Scientist: The target is a GyrI-like domain-containing protein from Allomuricauda, with this sequence: MNPPKIIDLPQTELVGIRIHTTLAKNETRALWGRFQKLLIALGISREIEKYYIQIFGAATTISNMSPNTEFEKWAAVESKHLPEISKEMETITLSGKYAIFIHKGLPSDFPKTAAYIYREWLPNSGFTVDHRPHFEIMPPNYSPVDPNTEEEVLVPLK

The starting design is a 64-residue minibinder: MTDKEKYEYVMKEARAFKEAGIPASIGLQQSINGLEEEGASPELIAELEKARDRYMAEEEAAQQ

Co-folded model of the target and the binder:
């Protein structure tokens, strides 16, 4: 696993839809499907990057999480791609210091990437995780059945 | 990979998460969700969910 790139993300305005979900009652596929339908209905090119955003409560830690812990999840694109915000969509802004990791492979392999981030890199990095949103950037050609697909995984740093 | 091989791989990864201070049930659930996205068989998912439930019960008891 390659070490991350560390960036200071400029203020980035996104527009999308959100849900409250848990890992066990995972509504991600439904969220993704609804968002793709909205983009198609609005005539927006699907050849753009998509953002998946996770927002955890302030009391949530890695050690006290369970599959039933609730969190907020968004599917979004940069606001520059939409001239008007649909009534079905909301806005969110991302900014600040992030570590960018690359996950290459199937979704079921993601725990290996997460283990590297939290077990190996973070403890030895001198950084701590900030309470800003965690997110992934999905390229236009992302496919959950392609073992060579890549996505960016962004972890907020203090 | 066969379903049996996928099951054993996922279970190994869940134990590795536990070593990192991450509840094994969280690692299992992430693997289950990924396998569902990939179109894995309902039978494999059901077996992994049984394993996840056992870890959740152990973890909840340990937090007493």

Where do they meet?

Colleague: The binder's first helix lies against the target's helical Pro111, Ala114, Ala115 and Arg119. The binder's following loop and the start of its second helix meet the target's Ile62 to Pro67 loop, Leu23 and Ala24. Further along, that helix reaches the target's Asn26, Leu106 to Ser108, and Pro144. All these structures and outcomes are computed predictions, with no laboratory measurement behind them.

Scientist: What does Q29Y, in the second helix, do to target engagement?

Colleague: Engagement is predicted to be much weaker. Tyrosine touches the target's Leu23, Ala24 and Pro67, as glutamine does, but the binder's Asn33 loses its hydrogen bond to the Leu23 backbone and its Ser25 leaves Pro67. New first-helix contacts, including a salt bridge to the target's Arg119, don't compensate. The bulky ring may displace its neighbours. The starting design remains the parent sequence.

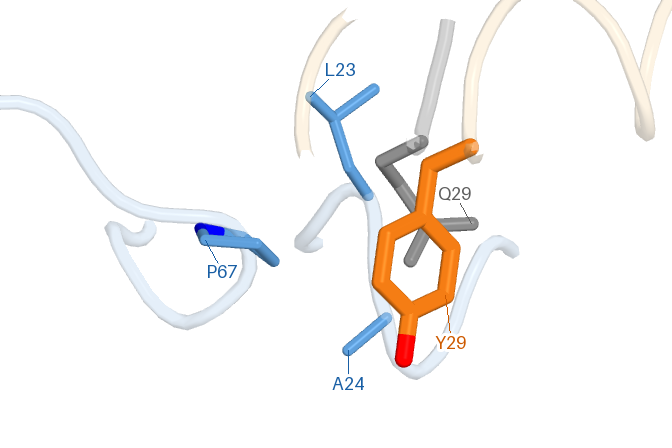
Q29Y beside the target's Leu23, Ala24 and Pro67, with the old side chain gray, the new one orange and target residues blue. The close-ups each come from a single predicted structure, whose polar contacts are dashed; the text follows the consensus of the predictions, so the two can differ.

Scientist: Does A16V, in the first helix, make the binder less effective?

Colleague: No, it's predicted to be about equally effective. Ala16 makes a backbone hydrogen bond to the target's Arg119, while valine has no steady contact. The binder's Tyr9 gains hydrogen bonds to the target's Asp109 and Lys112, perhaps offsetting that. The mutation isn't kept.

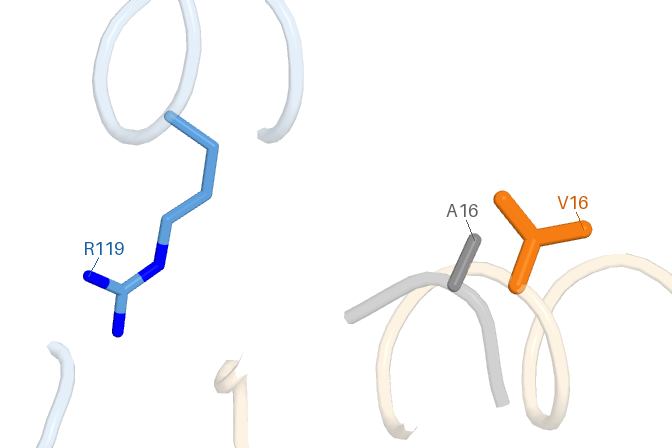
A16V with the target's Arg119.

Scientist: Does A16T compromise recognition?

Colleague: No, predicted recognition is essentially unaffected. Threonine, shaped like valine but polar, only grazes the target's Arg119 in place of the hydrogen bond, while the binder's Tyr9 and Glu13 pick up the target's Lys112. Alanine stays.

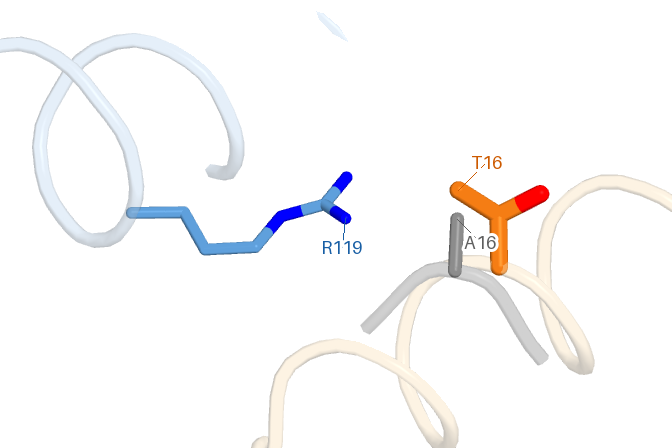
A16T with the target's Arg119.

Scientist: What's the effect of G27A, in the second helix?

Colleague: Positive, in the prediction. Both residues just brush the target's Pro111, so direct contact hardly explains it. Alanine favors a helix more than glycine does and may steady this one. The binder's Ser31 gains a hydrogen bond to the target's Ser108 backbone and its Glu36 one to Asn26, though some packing against the target's Pro107 and Ser108 goes. G27A joins the parent sequence.

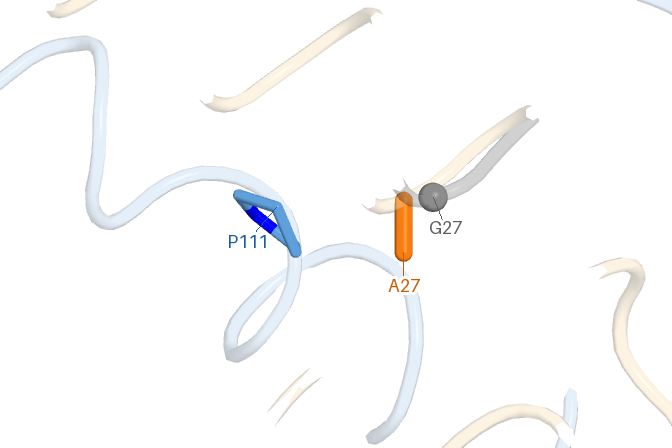
G27A with the target's Pro111.

Scientist: With Ala27 in place, is the A16V variant a better binder than the parent sequence?

Colleague: Yes, it's predicted to be better. In this background Ala16 has no steady contact, and valine lightly touches the target's Arg119. That is a thin explanation, but there is now no hydrogen bond to give up, which may be why the same mutation fares differently. A16V is carried forward.

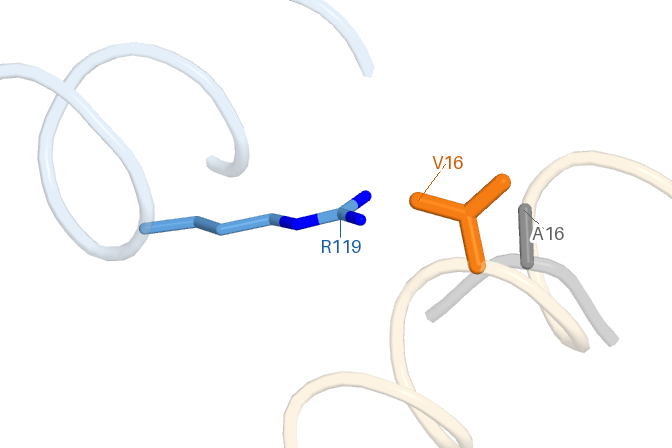
A16V in the Ala27 background, with the target's Arg119.

Scientist: Does E36M, in the second helix, make it a weaker binder?

Colleague: Not weaker, just about equivalent in the model. Glutamate's hydrogen bond to the target's Asn26 gives way to glancing contacts with Asn26 and Arg29, and the binder's Phe17 gains the target's Ala114. That hydrogen bond seems dispensable, but the parent sequence keeps Glu36.

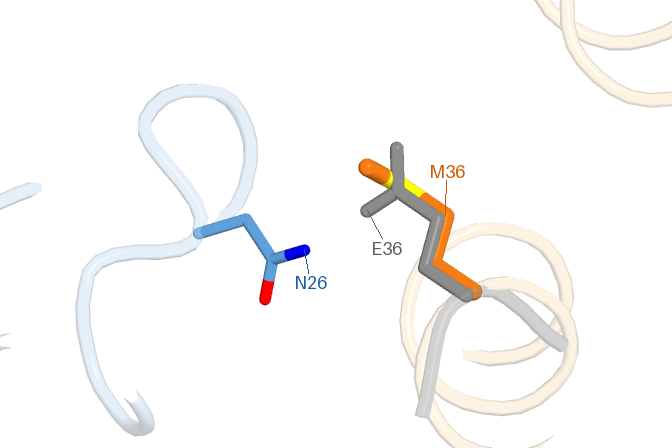
E36M with the target's Asn26.

Scientist: What do you expect for engagement with N33D, one turn earlier?

Colleague: Probably much weaker engagement. Asn33 hydrogen-bonds to the target's Leu23 backbone and rests against Asn26; aspartate keeps only the Asn26 contact. The binder's Ile22 also moves from the target's Ile62 to Arg119. Asparagine's amide can donate a hydrogen bond and aspartate's carboxylate cannot, which likely matters despite their similar shapes. Asn33 stays.

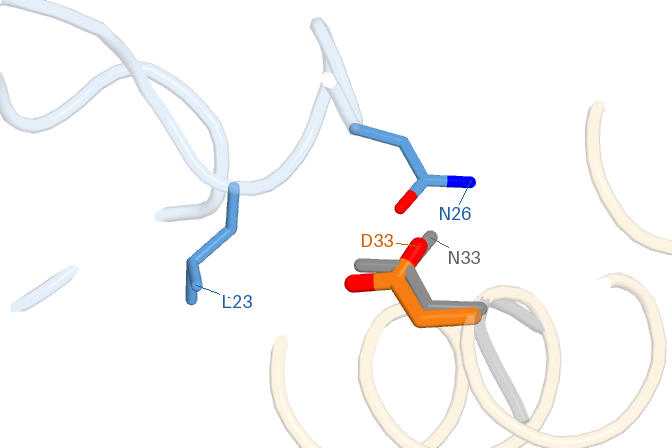
N33D with the target's Leu23 and Asn26.

Scientist: Is the binder less effective with S25W, at the start of the second helix?

Colleague: Yes, far less effective by prediction. Serine touches only the target's Pro67, and tryptophan adds Leu23, Met65 and Ser66. But the binder's Ile26 loses the target's Met65, its Ile22 loses Ile62, and its Pro23 slides from Ser63 to Ile62. The large ring seems to disturb the fit around it, so it isn't kept.

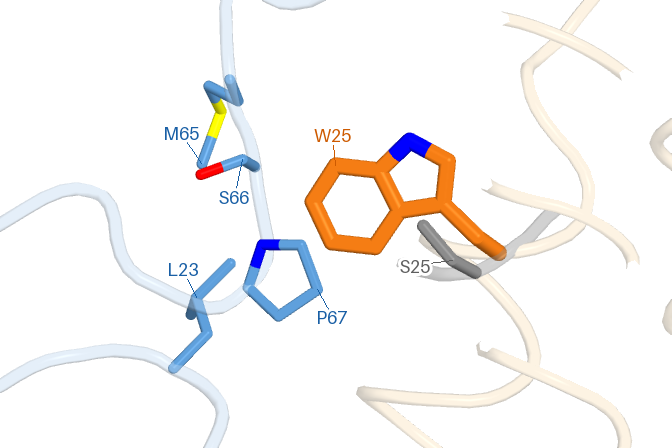
S25W with the target's Leu23, Met65, Ser66 and Pro67.

Scientist: Does E13F, in the first helix, compromise recognition?

Colleague: No, recognition is predicted to improve. Glutamate scarcely reaches the target's Lys112, whereas phenylalanine lies against both Pro111 and Lys112. The binder's Gln30 also gains the target's Phe110. A proline ring and a lysine's carbon chain offer nonpolar surface that plausibly suits an aromatic ring. E13F enters the parent sequence.

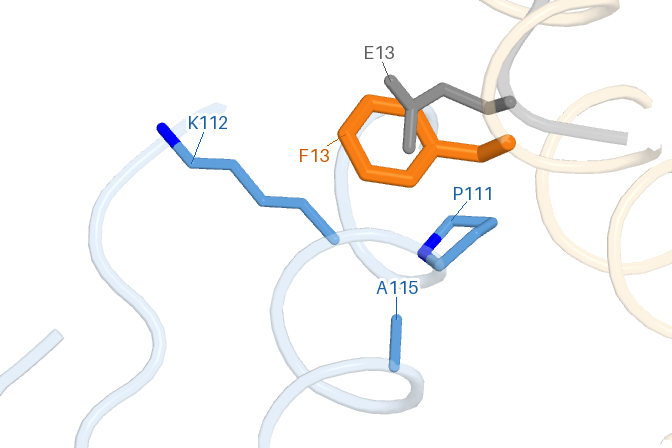
E13F with the target's Pro111, Lys112 and Ala115.

Scientist: And the effect of E38A, late in the second helix?

Colleague: Negative, as modelled. Glu38 sits against the target's Leu106 and Pro107 and hydrogen-bonds to both the backbone and side chain of Ser108. Alanine holds none of these, and the binder's Tyr9, Gln30 and Glu36 lose contacts too. The glutamate appears to anchor this end of the helix, and it stays.

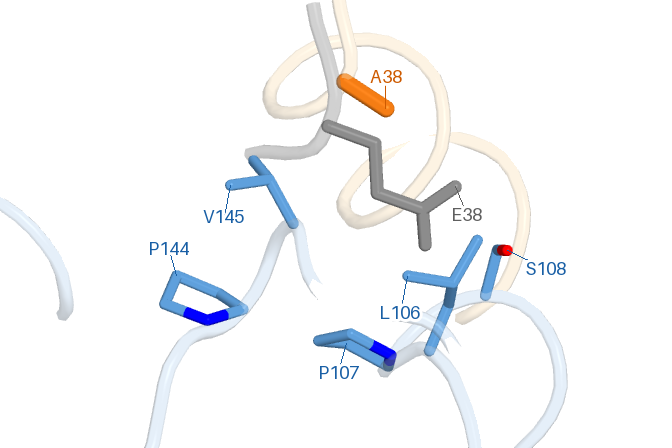
E38A with the target's Leu106, Pro107, Ser108, Pro144 and Val145.

Scientist: Does the F13V variant bind better than the parent sequence?

Colleague: No, it's predicted to be a poorer binder. Valine keeps the target's Pro111 but loses Lys112. The binder's Tyr9, Ala27 and Gln30 also lose the target's Asp109, Pro111 and Phe110, respectively. Being nonpolar seems insufficient without the ring's reach, so Phe13 remains.

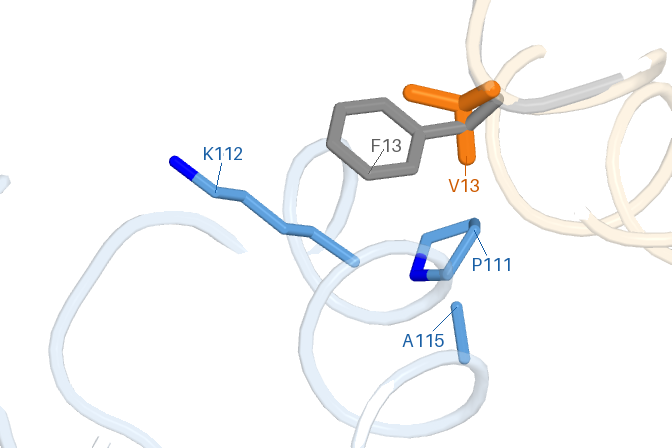
F13V with the target's Pro111, Lys112 and Ala115.

Scientist: Does V16F weaken binding?

Colleague: Yes, the model makes it a weaker binder. In the current parent sequence Val16 rests against the target's Arg119. Phenylalanine does too, but adds no partner, and the binder's Ala27 loses the target's Pro111. The extra bulk may shift the binder off that surface. Val16 stays.

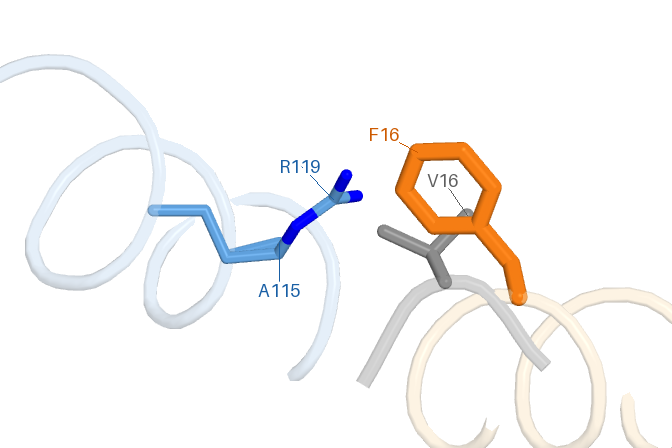
V16F with the target's Ala115 and Arg119.

Scientist: What is the consequence of S25E for engagement?

Colleague: Probably far weaker engagement. Glutamate touches the target's Pro67 just as serine does, so the contacts don't explain it. Taken with tryptophan, it suggests little room for a larger side chain, and burying a charge could add to the cost. Ser25 is retained.

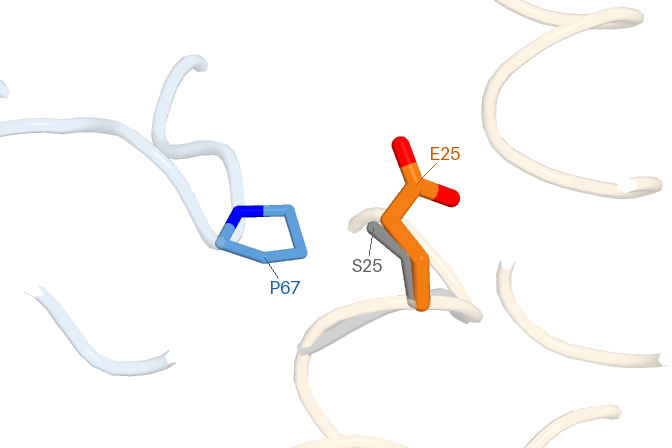
S25E with the target's Pro67.

Scientist: Does E38L leave the binder less effective?

Colleague: Yes, it's expected to be less effective. Leucine touches the target's Leu106 and Val145, but gives up Pro107 and the hydrogen bonds to Ser108. The binder's Tyr9 and Gln30 lose contacts, as they do with alanine. Nonpolar packing apparently can't replace those hydrogen bonds, so Glu38 stays.

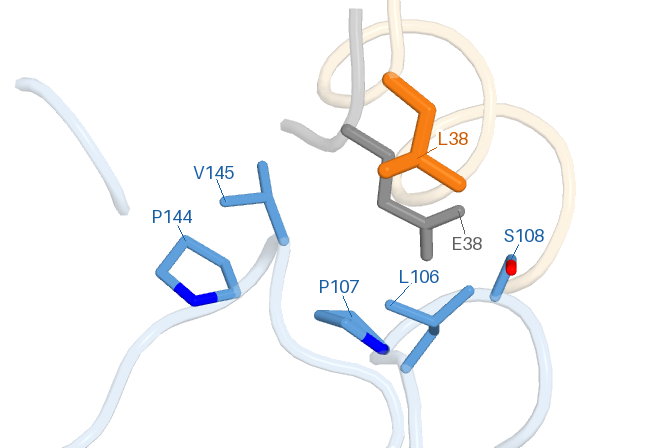
E38L with the target's Leu106, Pro107, Ser108, Pro144 and Val145.

Scientist: Does P23E, in the binder's loop, compromise recognition?

Colleague: Yes, predicted recognition is severely compromised. Proline leans on the target's Ser63, while glutamate finds no stable partner. The binder's Ile22 swaps the target's Ile62 for Arg119, and its Ala20 and Ala27 lose contacts. Proline's rigidity may hold the loop in the shape that fits, and it remains in the parent sequence.

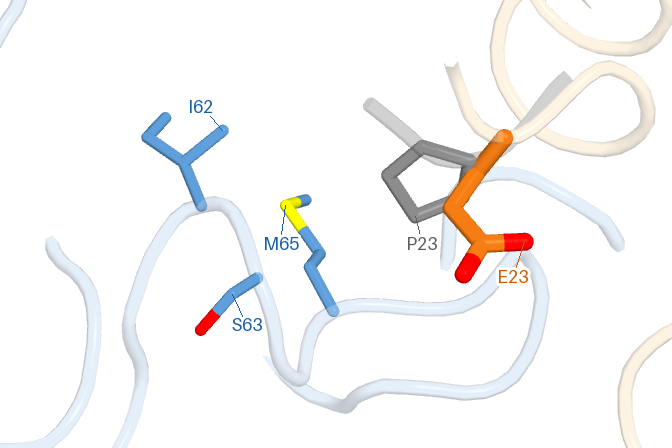
P23E with the target's Ile62, Ser63 and Met65.

Scientist: What does G21H, in the same loop, do to binding?

Colleague: Neutral, by prediction. Glycine and histidine both only skim the target's Ser63, and nothing else changes. The position probably lies at the edge of the interface, with room to spare. Gly21 stays.

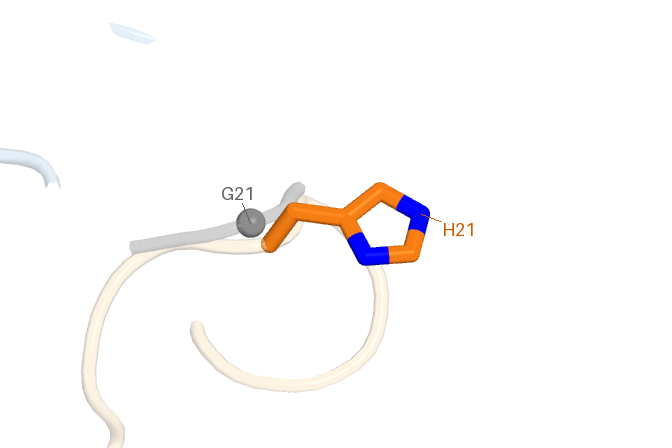
G21H, with no target residue close enough to be drawn.

Scientist: Is the Q29R variant a better binder than the parent sequence?

Colleague: No, it's predicted to be far poorer. Glutamine nestles among the target's Leu23, Ala24 and Pro67. With arginine the binder can't be placed reliably, so there are no new contacts to interpret. A long, charged side chain may be a poor match for that nonpolar spot. It isn't kept.

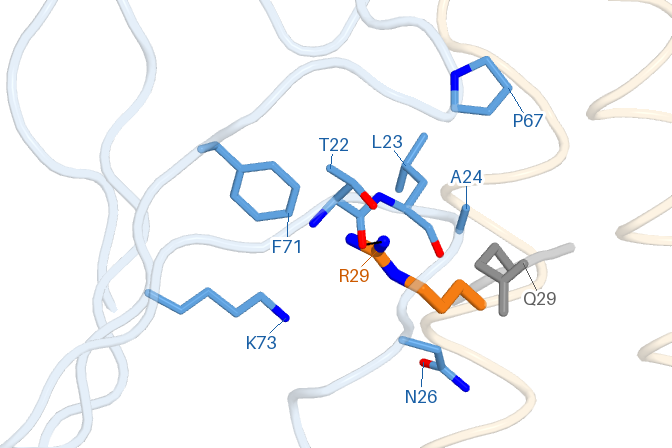
Q29R with nearby target residues including Leu23, Ala24, Pro67 and Lys73.

Scientist: Does Q29K make it a weaker binder?

Colleague: Yes, much weaker in the prediction, and again the binder's position is uncertain. Charge can't be the whole story, since neutral tyrosine also fares badly. The space between the target's Leu23, Ala24 and Pro67 may accept nothing longer or bulkier than glutamine, which stays.

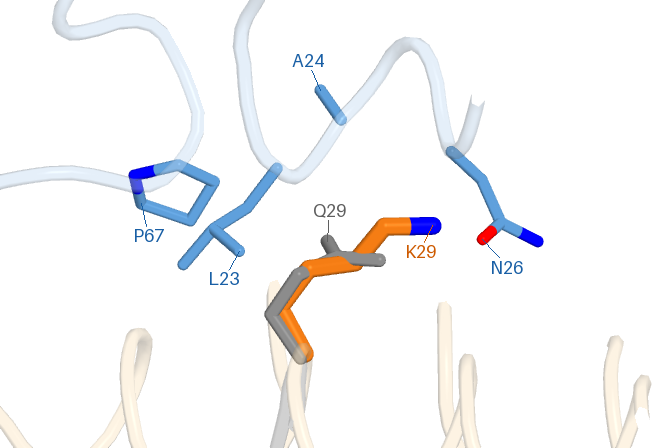
Q29K with the target's Leu23, Ala24, Asn26 and Pro67.

Scientist: What do you predict for engagement with Q30V, next door?

Colleague: Probably no real change. Glutamine and valine both lie against the target's Phe110 and Pro111, suggesting that glutamine contributes through its carbon chain more than its amide. The parent sequence keeps Gln30.

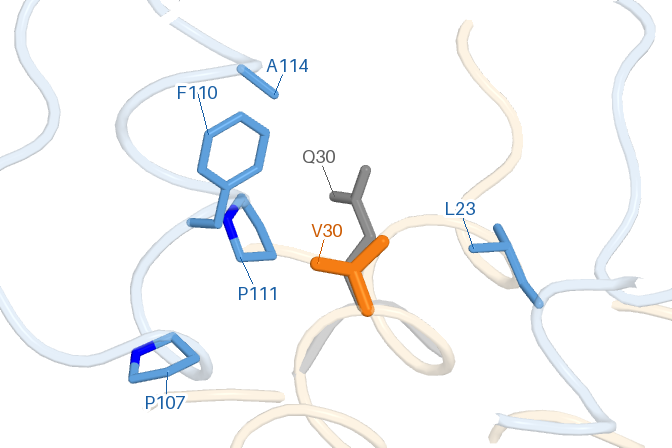
Q30V with the target's Leu23, Pro107, Phe110, Pro111 and Ala114.

Scientist: Which design comes out best overall?

Colleague: The one carrying G27A, A16V and E13F. It is predicted to bind far better than the starting design, with a confidently modelled interface: MTDKEKYEYVMKFARVFKEAGIPASIALQQSINGLEEEGASPELIAELEKARDRYMAEEEAAQQ

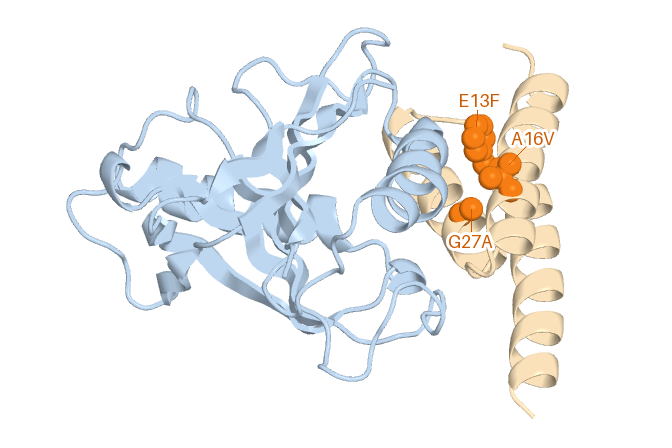
The final complex, with the target pale blue, the binder pale orange and the side chains that differ from the start as orange spheres.

Scientist: So what does this target want from a binder?

Colleague: The predictions favor nonpolar cover for the target's helix from Pro111 to Arg119. On the binder, that means an aromatic Phe13 over Pro111 and Lys112, a modest Val16 against Arg119, and Ala27 in place of glycine. The binder's Phe17 and Ile26 also pack broadly, against that helix and the loop around the target's Pro67 respectively, though neither is varied here.

They also favor two polar anchors on the binder: Asn33, bonding to the target's Leu23 backbone, and Glu38, bonding to its Ser108. Facing the target's loop, the binder does best with a rigid Pro23, a small Ser25 and a neutral Gln29. Binder positions 21, 30 and 36 tolerate the one substitution each receives.

What the predictions disfavor is larger or charged side chains at binder positions 25 and 29, glutamate at 23, aspartate at 33, valine at 13, phenylalanine at 16, and nonpolar replacements for Glu38. Extra contacts from one side chain appear to be worth little if its neighbours lose theirs.